Designing a minibinder against 5-carboxymethyl-2-hydroxymuconate isomerase

A mostly helical surface that mixes charged side chains with nonpolar ones poses a chemical problem. A binder must cover the nonpolar parts while offering nearby polar groups a fair replacement for the water they lose. The target here is 5-carboxymethyl-2-hydroxymuconate isomerase from Thalassospira, and the binder has 65 residues. Every structure and outcome below is a computed view of the interface, not a laboratory measurement.

Target sequence: MPQLEIEYSAQLPIKDELSKLAVDLHYVIAREADADLDSFKTRITPLENVVIGDGDAKNAMVHLDIRLLSGRINAVKFATGEAALAALIDRLEWLVGDYQVQFTVEVHDLDRENYFKHITEGPRAS

Starting binder sequence: SEREREREELIENLEATVPLFPRRVREEIEKGRARGRPPSMKRLRATYEAYSGFYLSLLRKLEAL

Modelled complex:
Amino acid sequence: MPQLEIEYSAQLPIKDELSKLAVDLHYVIAREADADLDSFKTRITPLENVVIGDGDAKNAMVHLDIRLLSGRINAVKFATGEAALAALIDRLEWLVGDYQVQFTVEVHDLDRENYFKHITEGPRAS
Amino acid sequence: SEREREREELIENLEATVPLFPRRVREEIEKGRARGRPPSMKRLRATYEAYSGFYLSLLRKLEAL
Repeated sequence: MPQLEIEYSAQLPIKDELSKLAVDLHYVIAREADADLDSFKTRITPLENVVIGDGDAKNAMVHLDIRLLSGRINAVKFATGEAALAALIDRLEWLVGDYQVQFTVEVHDLDRENYFKHITEGPRAS
Repeated sequence: SEREREREELIENLEATVPLFPRRVREEIEKGRARGRPPSMKRLRATYEAYSGFYLSLLRKLEAL
């Protein structure tokens, strides 16, 4: 049940691409990690106060945190992170202008025994 | 044993990546083709370096056992 969090430097002109990026990431990660597409949730937070390295105003960041139910071997988690970083760059790198942007990805386990979920039935129920 | 279990896990990880890296390389090439362009050498290098680093890390751990 993948939980994705994106934090980014708010001055980056990427806001209009973020929904498309999230969908790209859902497909890529579902393939790599063998996860159910319908279970993906992405939260996106602009950060107004970011300091990177020497503090230069042209330094910026985009960070993706991927949380997957535990049980996958490290090779699968590695492949997921690599492909997710590529997707992040493909969608966003051309938009960042003169900023020096660090694009980063982490992959972590969710404790399977302590993860709980309920889905309301809504119009899709027969 | 603990050492044997660790070795088996490392081998499993090596085997699991065998189909993944070529697929990722082909995927980067295909992105260029979809746009009528050659593949991004920067992206290909990044993928190659990531997988090489992963392979080398696994091999070093196996050699230490």

The target presents a nonpolar patch around I73, A75 and F78, the polar N74, and the charged R31, E32, E82 and D90. From here on, residues belong to the binder unless marked as the target's. Each variant is made from, and compared with, the parent sequence, meaning the best design so far.

The first variant combines E27Q, K42R and R45A. On helix 1, E27 forms a salt bridge with target R31. On helix 2, K42 pairs with target E93, and R45 has no lasting contact. Against the target, this variant is predicted to perform worse than the parent sequence. Q27 hydrogen-bonds to target E32, but neither R42 nor A45 engages the target. Losing the ion pairs may explain the decline.

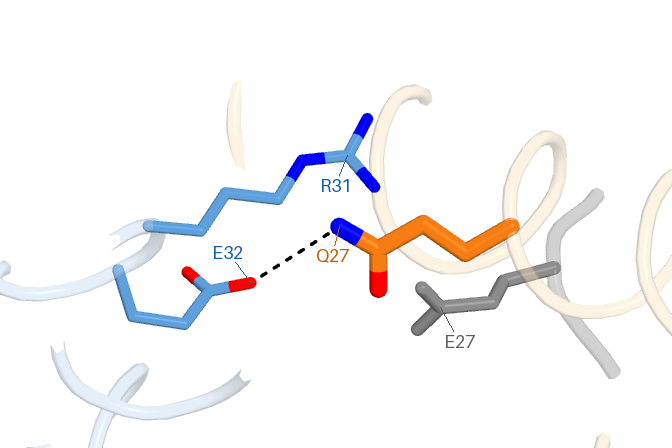
E27Q near target R31 and E32, with the old side chain gray, the new one orange and target residues blue. Only one of the repeated predictions is pictured each time, with dashes for its possible hydrogen bonds; the text follows the consensus of the predictions, so the two can differ.

Next, E27Q is made alone, again replacing the partner of target R31. This variant is expected to bind less strongly. Q27 only grazes target R31 and E32, so in this background the neutral amide seems a poor substitute for a salt bridge.

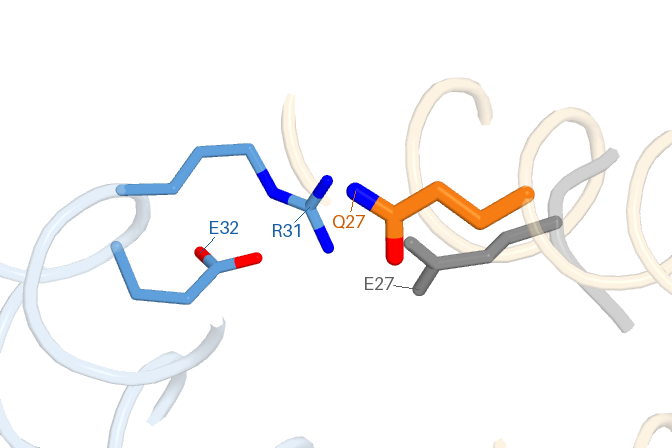
E27Q beside target R31 and E32.

E27Q now comes with L14M in helix 1 and L59K in helix 2, where neither leucine contacts the target steadily. Predicted affinity stands above that of the parent sequence, and all three mutations are kept. Q27 hydrogen-bonds to target E32, L20 settles against target A75, and Y51 reaches target A79. Because E27Q alone is unfavorable, M14, K59 or both presumably help, although neither engages the target.

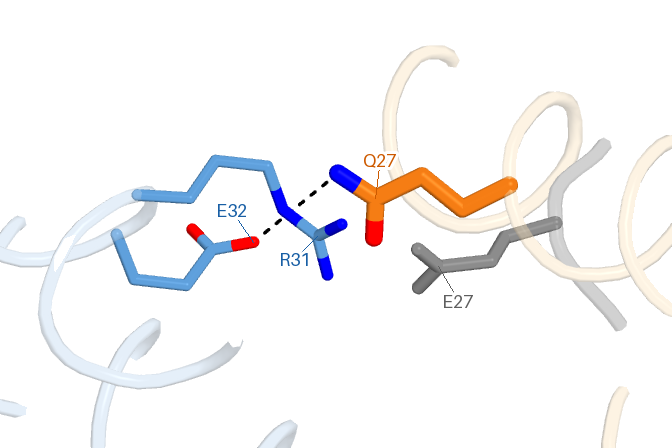
Position 27, mutated by E27Q, with target R31 and E32.

I11R and R35A change helix 1 residues that have no stable target contact. This variant is predicted to outperform the parent sequence, and both mutations carry forward. The new side chains also stay out of the interface, while Q27 gains a hydrogen bond to target R31. The benefit may be indirect and cannot be assigned to either mutation.

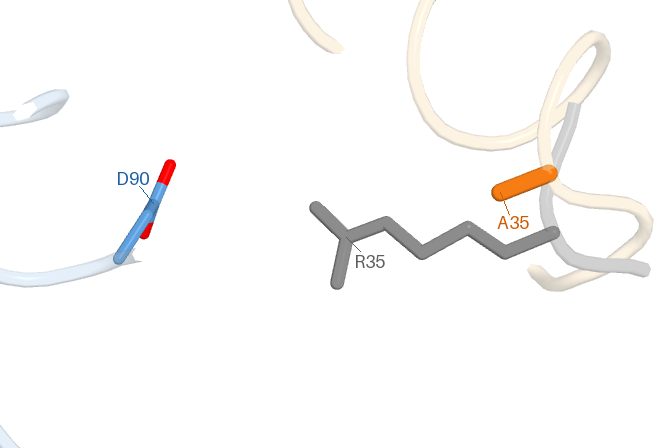
R35A shown with target D90.

V18I is paired with F54Y. V18 lies outside the interface, whereas F54, on helix 2, rests against target N74, A75 and F78. The variant is expected to bind less strongly. Y54 still lies against target A75 and F78 and adds hydrogen bonds to target N74 and the backbone of target A75. These may not repay the cost of removing water from a hydroxyl, though V18I could also be responsible.

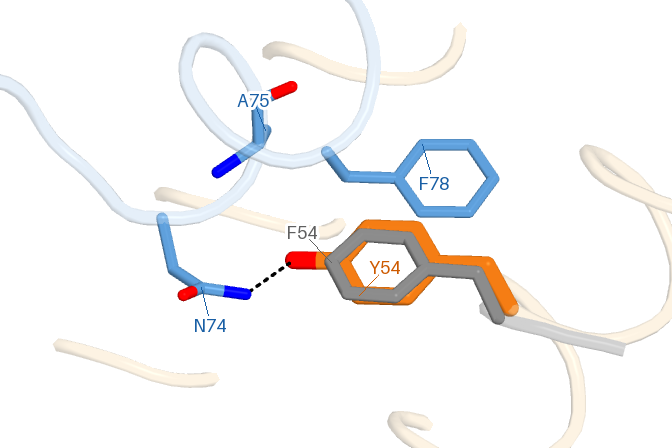
F54Y among target N74, A75 and F78.

R23K, R24V and A50W alter both helices. R23 pairs with target E32, R24 pairs with target E82 and touches target A83, and A50 just brushes target F78 and E82. Predicted affinity falls far below that of the parent sequence. No reliable binding arrangement emerges. Valine cannot keep the salt bridge and tryptophan may be too bulky, but the effects cannot be separated.

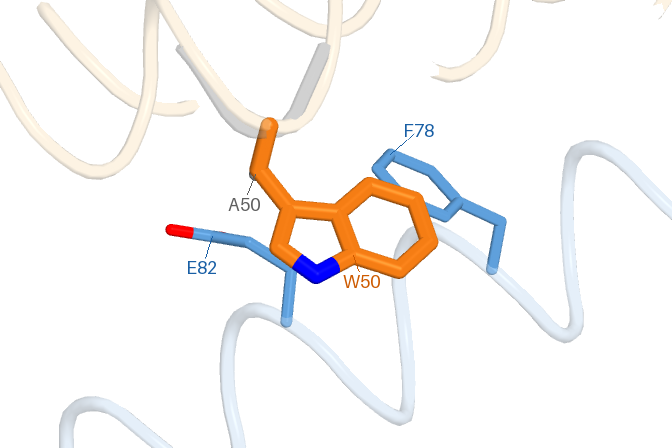
A50W near target F78 and E82, with the variant overlaid on the parent's pose.

N13Y changes a helix 1 asparagine that nestles against target I73, N74 and A75 and hydrogen-bonds to the backbone of the latter two. Against the target, the variant is predicted to perform far worse. It has no dependable placement. This mutation acts alone, suggesting that a large ring cannot replace a short polar side chain fitted to the target backbone.

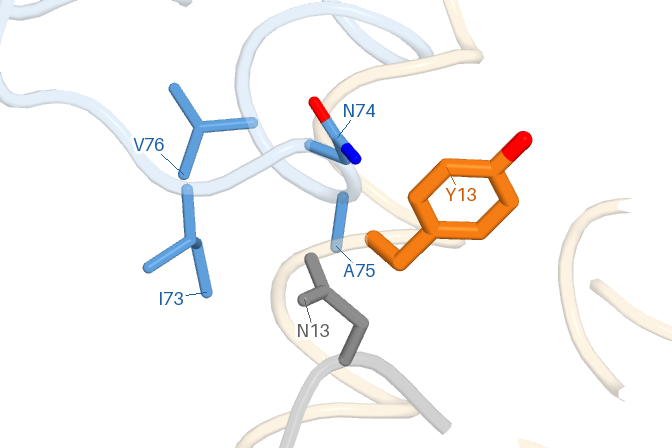
N13Y overlaid on the parent's pose, with target I73, N74, A75 and V76.

N13D changes the same backbone partner, alongside R23M and K31A, which replace residues paired with target E32 and D90, respectively. The variant is expected to bind much less strongly. D13 retains the backbone hydrogen bonds but no longer packs against target I73 or A75. M23 hardly reaches target E32, and A31 loses contact. R24 picks up target E32, apparently without making up for these losses.

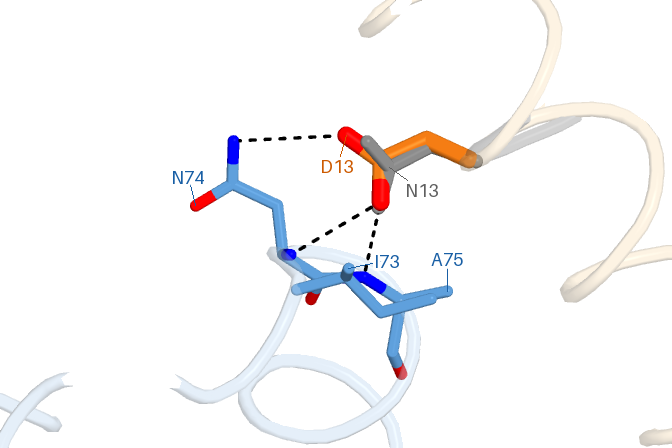
N13D beside target I73, N74 and A75.

R43Y and A50I both lie in helix 2, where R43 leans on target A86 and A50 skims target F78 and E82. Predicted affinity stands far below that of the parent sequence. The binder's position becomes uncertain. Tyrosine removes a positive charge near an acidic stretch of the target, and branched isoleucine may crowd the interface, so either could contribute.

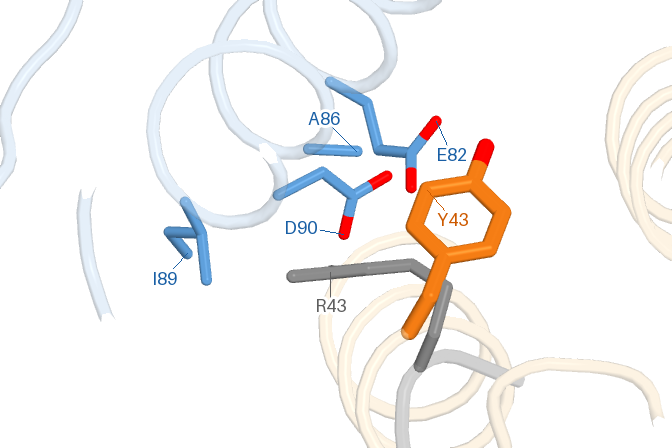
R43Y with target E82, A86, I89 and D90, superimposed on the parent's pose.

L20Y and K42A replace a helix 1 leucine touching target A75 and a lysine only loosely near target E93. The variant is predicted to perform far worse than the parent sequence. Y20 covers target A75 and A79, A42 makes no steady contact, and Q27 loses its hold on target R31 and E32. The larger ring may shift helix 1, gaining local contact at a cost farther along.

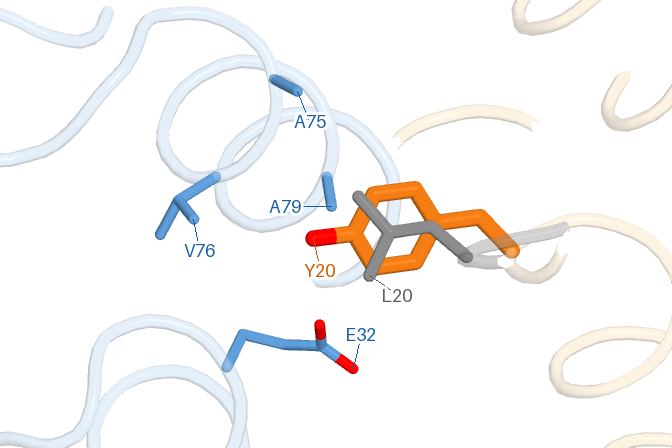
L20Y with target E32, A75, V76 and A79.

K31L, A50I and F54L come together. K31 pairs with target D90, A50 sits lightly by target F78 and E82, and F54 covers target N74, A75 and F78. Binding is expected to be much weaker. No convincing complex forms in the prediction. A lost salt bridge and reshaped packing around target F78 are both plausible causes.

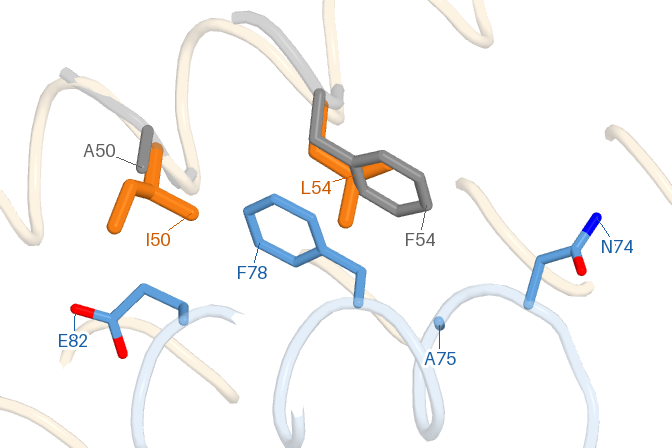
F54L and A50I laid over the parent's pose, with target N74, A75, F78 and E82.

N13E and K31E put acids in place of the residues that bond to the target's N74 and A75 backbone and to target D90. Predicted affinity drops far below that of the parent sequence. E13 keeps the backbone bonds but stops packing against target A75, while E31 pairs with target R31 instead of D90. Exchanging partners may pull helix 1 out of its preferred alignment.

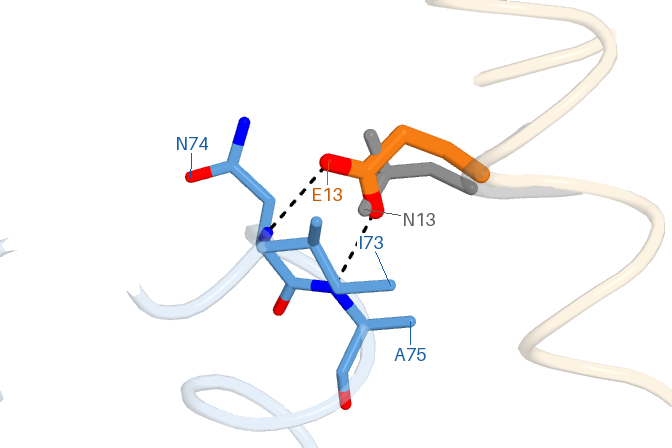
N13E next to target I73, N74 and A75.

Q27K alone replaces the glutamine that hydrogen-bonds to target R31 and E32. Against the target, this variant is predicted to perform worse. K27 places its positive charge beside target R31, and R23 loses its salt bridge with target E32. Repulsion is a likely reason.

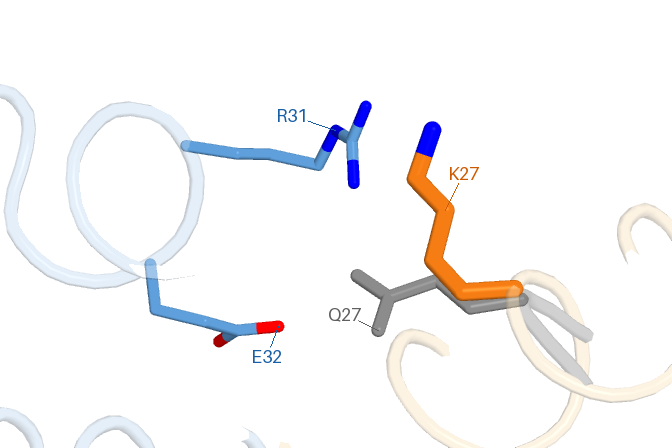
Q27K with target R31 and E32.

Q27M, T47E and F54V change that same glutamine, a helix 2 threonine hydrogen-bonded to target E82, and the phenylalanine over target N74, A75 and F78. The variant is expected to bind far less strongly. Its contacts cannot be read with confidence. Methionine gives up hydrogen bonds, glutamate could repel target E82, and valine offers less nonpolar surface, so no single cause stands out.

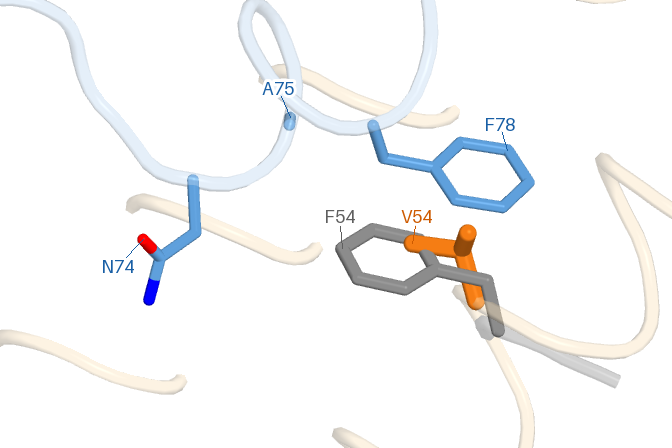
F54V placed on the parent's pose, with target N74, A75 and F78.

T47A and A50Y change residues about a helical turn apart, with T47 bonded to target E82 and A50 lightly touching target F78 and E82. Predicted affinity lies far below that of the parent sequence. No trustworthy pose is found. Every enlargement of A50 has accompanied this result, which suggests limited room, although none is tested alone.

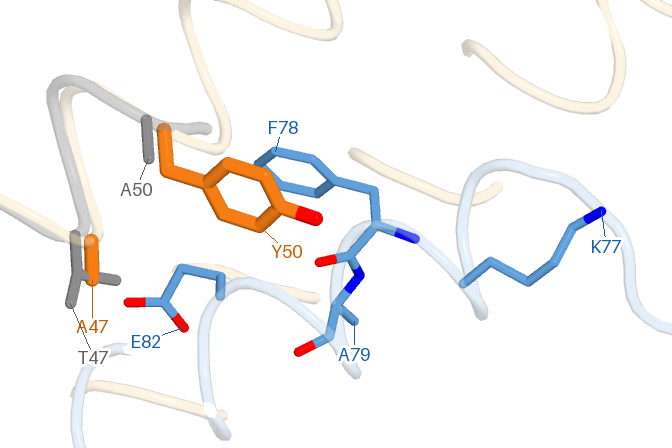
A50Y and T47A overlaid on the parent's pose, with target K77, F78, A79 and E82.

K31I, K42E and F54L replace the partner of target D90, the lysine near target E93, and the ring against target N74, A75 and F78. The variant is predicted to perform far worse. Again the binder lacks a well-defined position. Removing positive charge near the target's acids and shrinking the nonpolar contact could each matter.

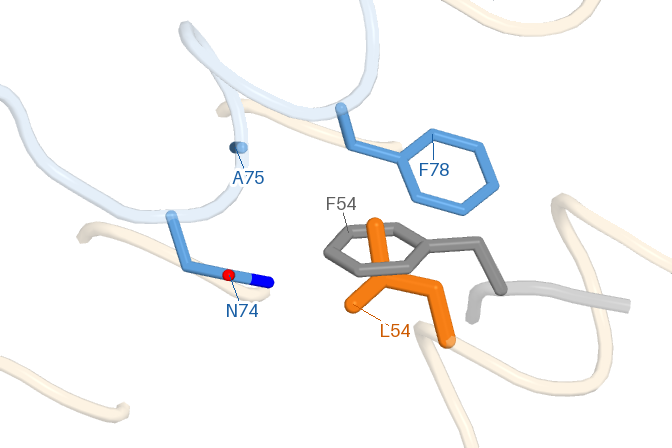
F54L with target N74, A75 and F78.

P22I changes a helix 1 residue without steady contacts, while Q27E restores the original acid in place of the amide bonded to target R31 and E32. The variant is expected to bind about as strongly as the parent sequence, which stays unchanged. E27 regains the salt bridge with target R31 but sits near the negative target E32, and L20 extends to target V76 and A79. Attraction and repulsion may roughly cancel.

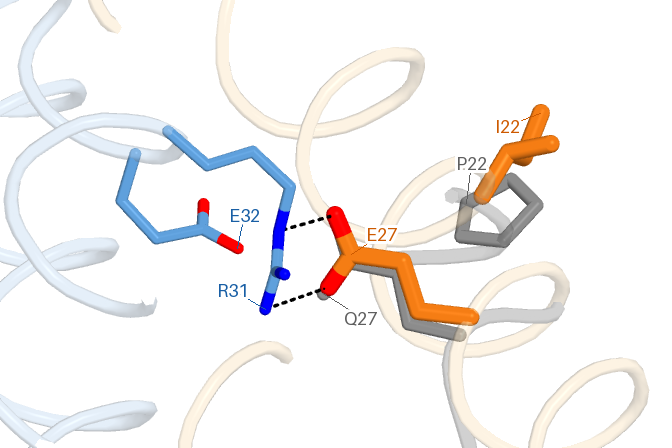
Q27E and P22I, shown with target R31 and E32.

T47V replaces the threonine that touches and hydrogen-bonds to target E82 with a nonpolar residue of similar shape. Predicted affinity stands above that of the parent sequence, and the mutation is kept. V47 has little contact with target E82, but R24 now packs against that glutamate, and R43 forms a salt bridge with target D90. The threonine's hydrogen bond thus seems dispensable, and valine may let these arginines settle more favorably.

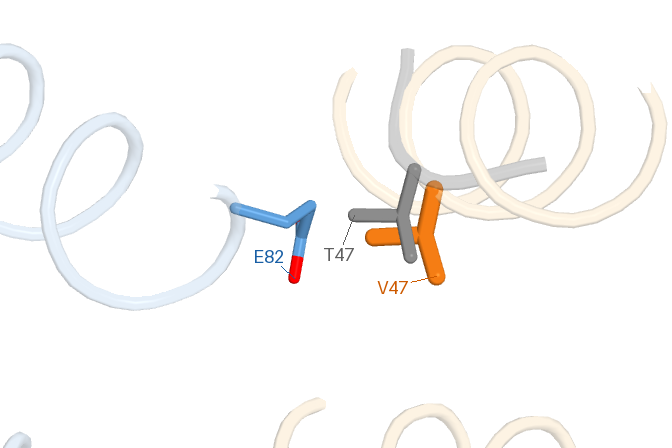
T47V beside target E82.

The best design carries I11R, L14M, E27Q, R35A, T47V and L59K. It is predicted to bind far better than the starting design, with a confidently modelled interface.

Final binder sequence: SEREREREELRENMEATVPLFPRRVRQEIEKGRAAGRPPSMKRLRAVYEAYSGFYLSLKRKLEAL

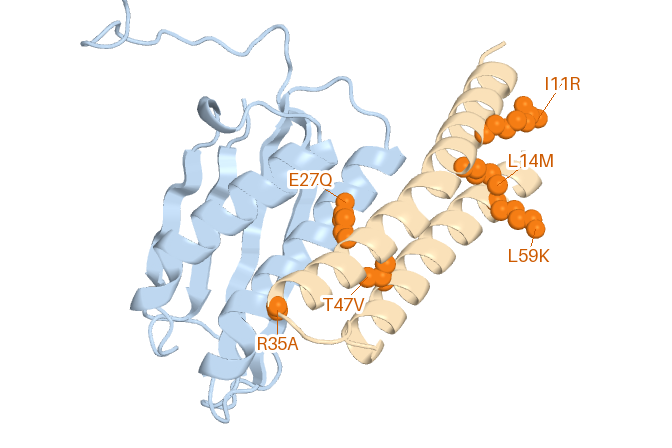
The final complex, with the target pale blue, the binder pale orange and side chains that differ from the start as orange spheres.

The predictions favor a closely fitted core on the target's I73 to A79 stretch. Asparagine at binder position 13 bonds to the backbone there, while L20, Y51 and F54 supply nonpolar surface and a small A50 lies against target F78. Around this core, they favor positive side chains facing the target's acids: R23 at E32, R24 at E82, and K31 and R43 at D90. Position 27 suits glutamine, or perhaps glutamate, beside target R31 and E32, and position 47 prefers valine to threonine.

The clearest things to avoid are tyrosine at 13 and lysine at 27, each tested alone. Evidence from combined mutations also argues against acids at 13, bulk at 20 or 50, replacing F54, and removing the positive charge at 31. Positions outside the interface deserve attention too, since changes there accompany some of the predicted gains.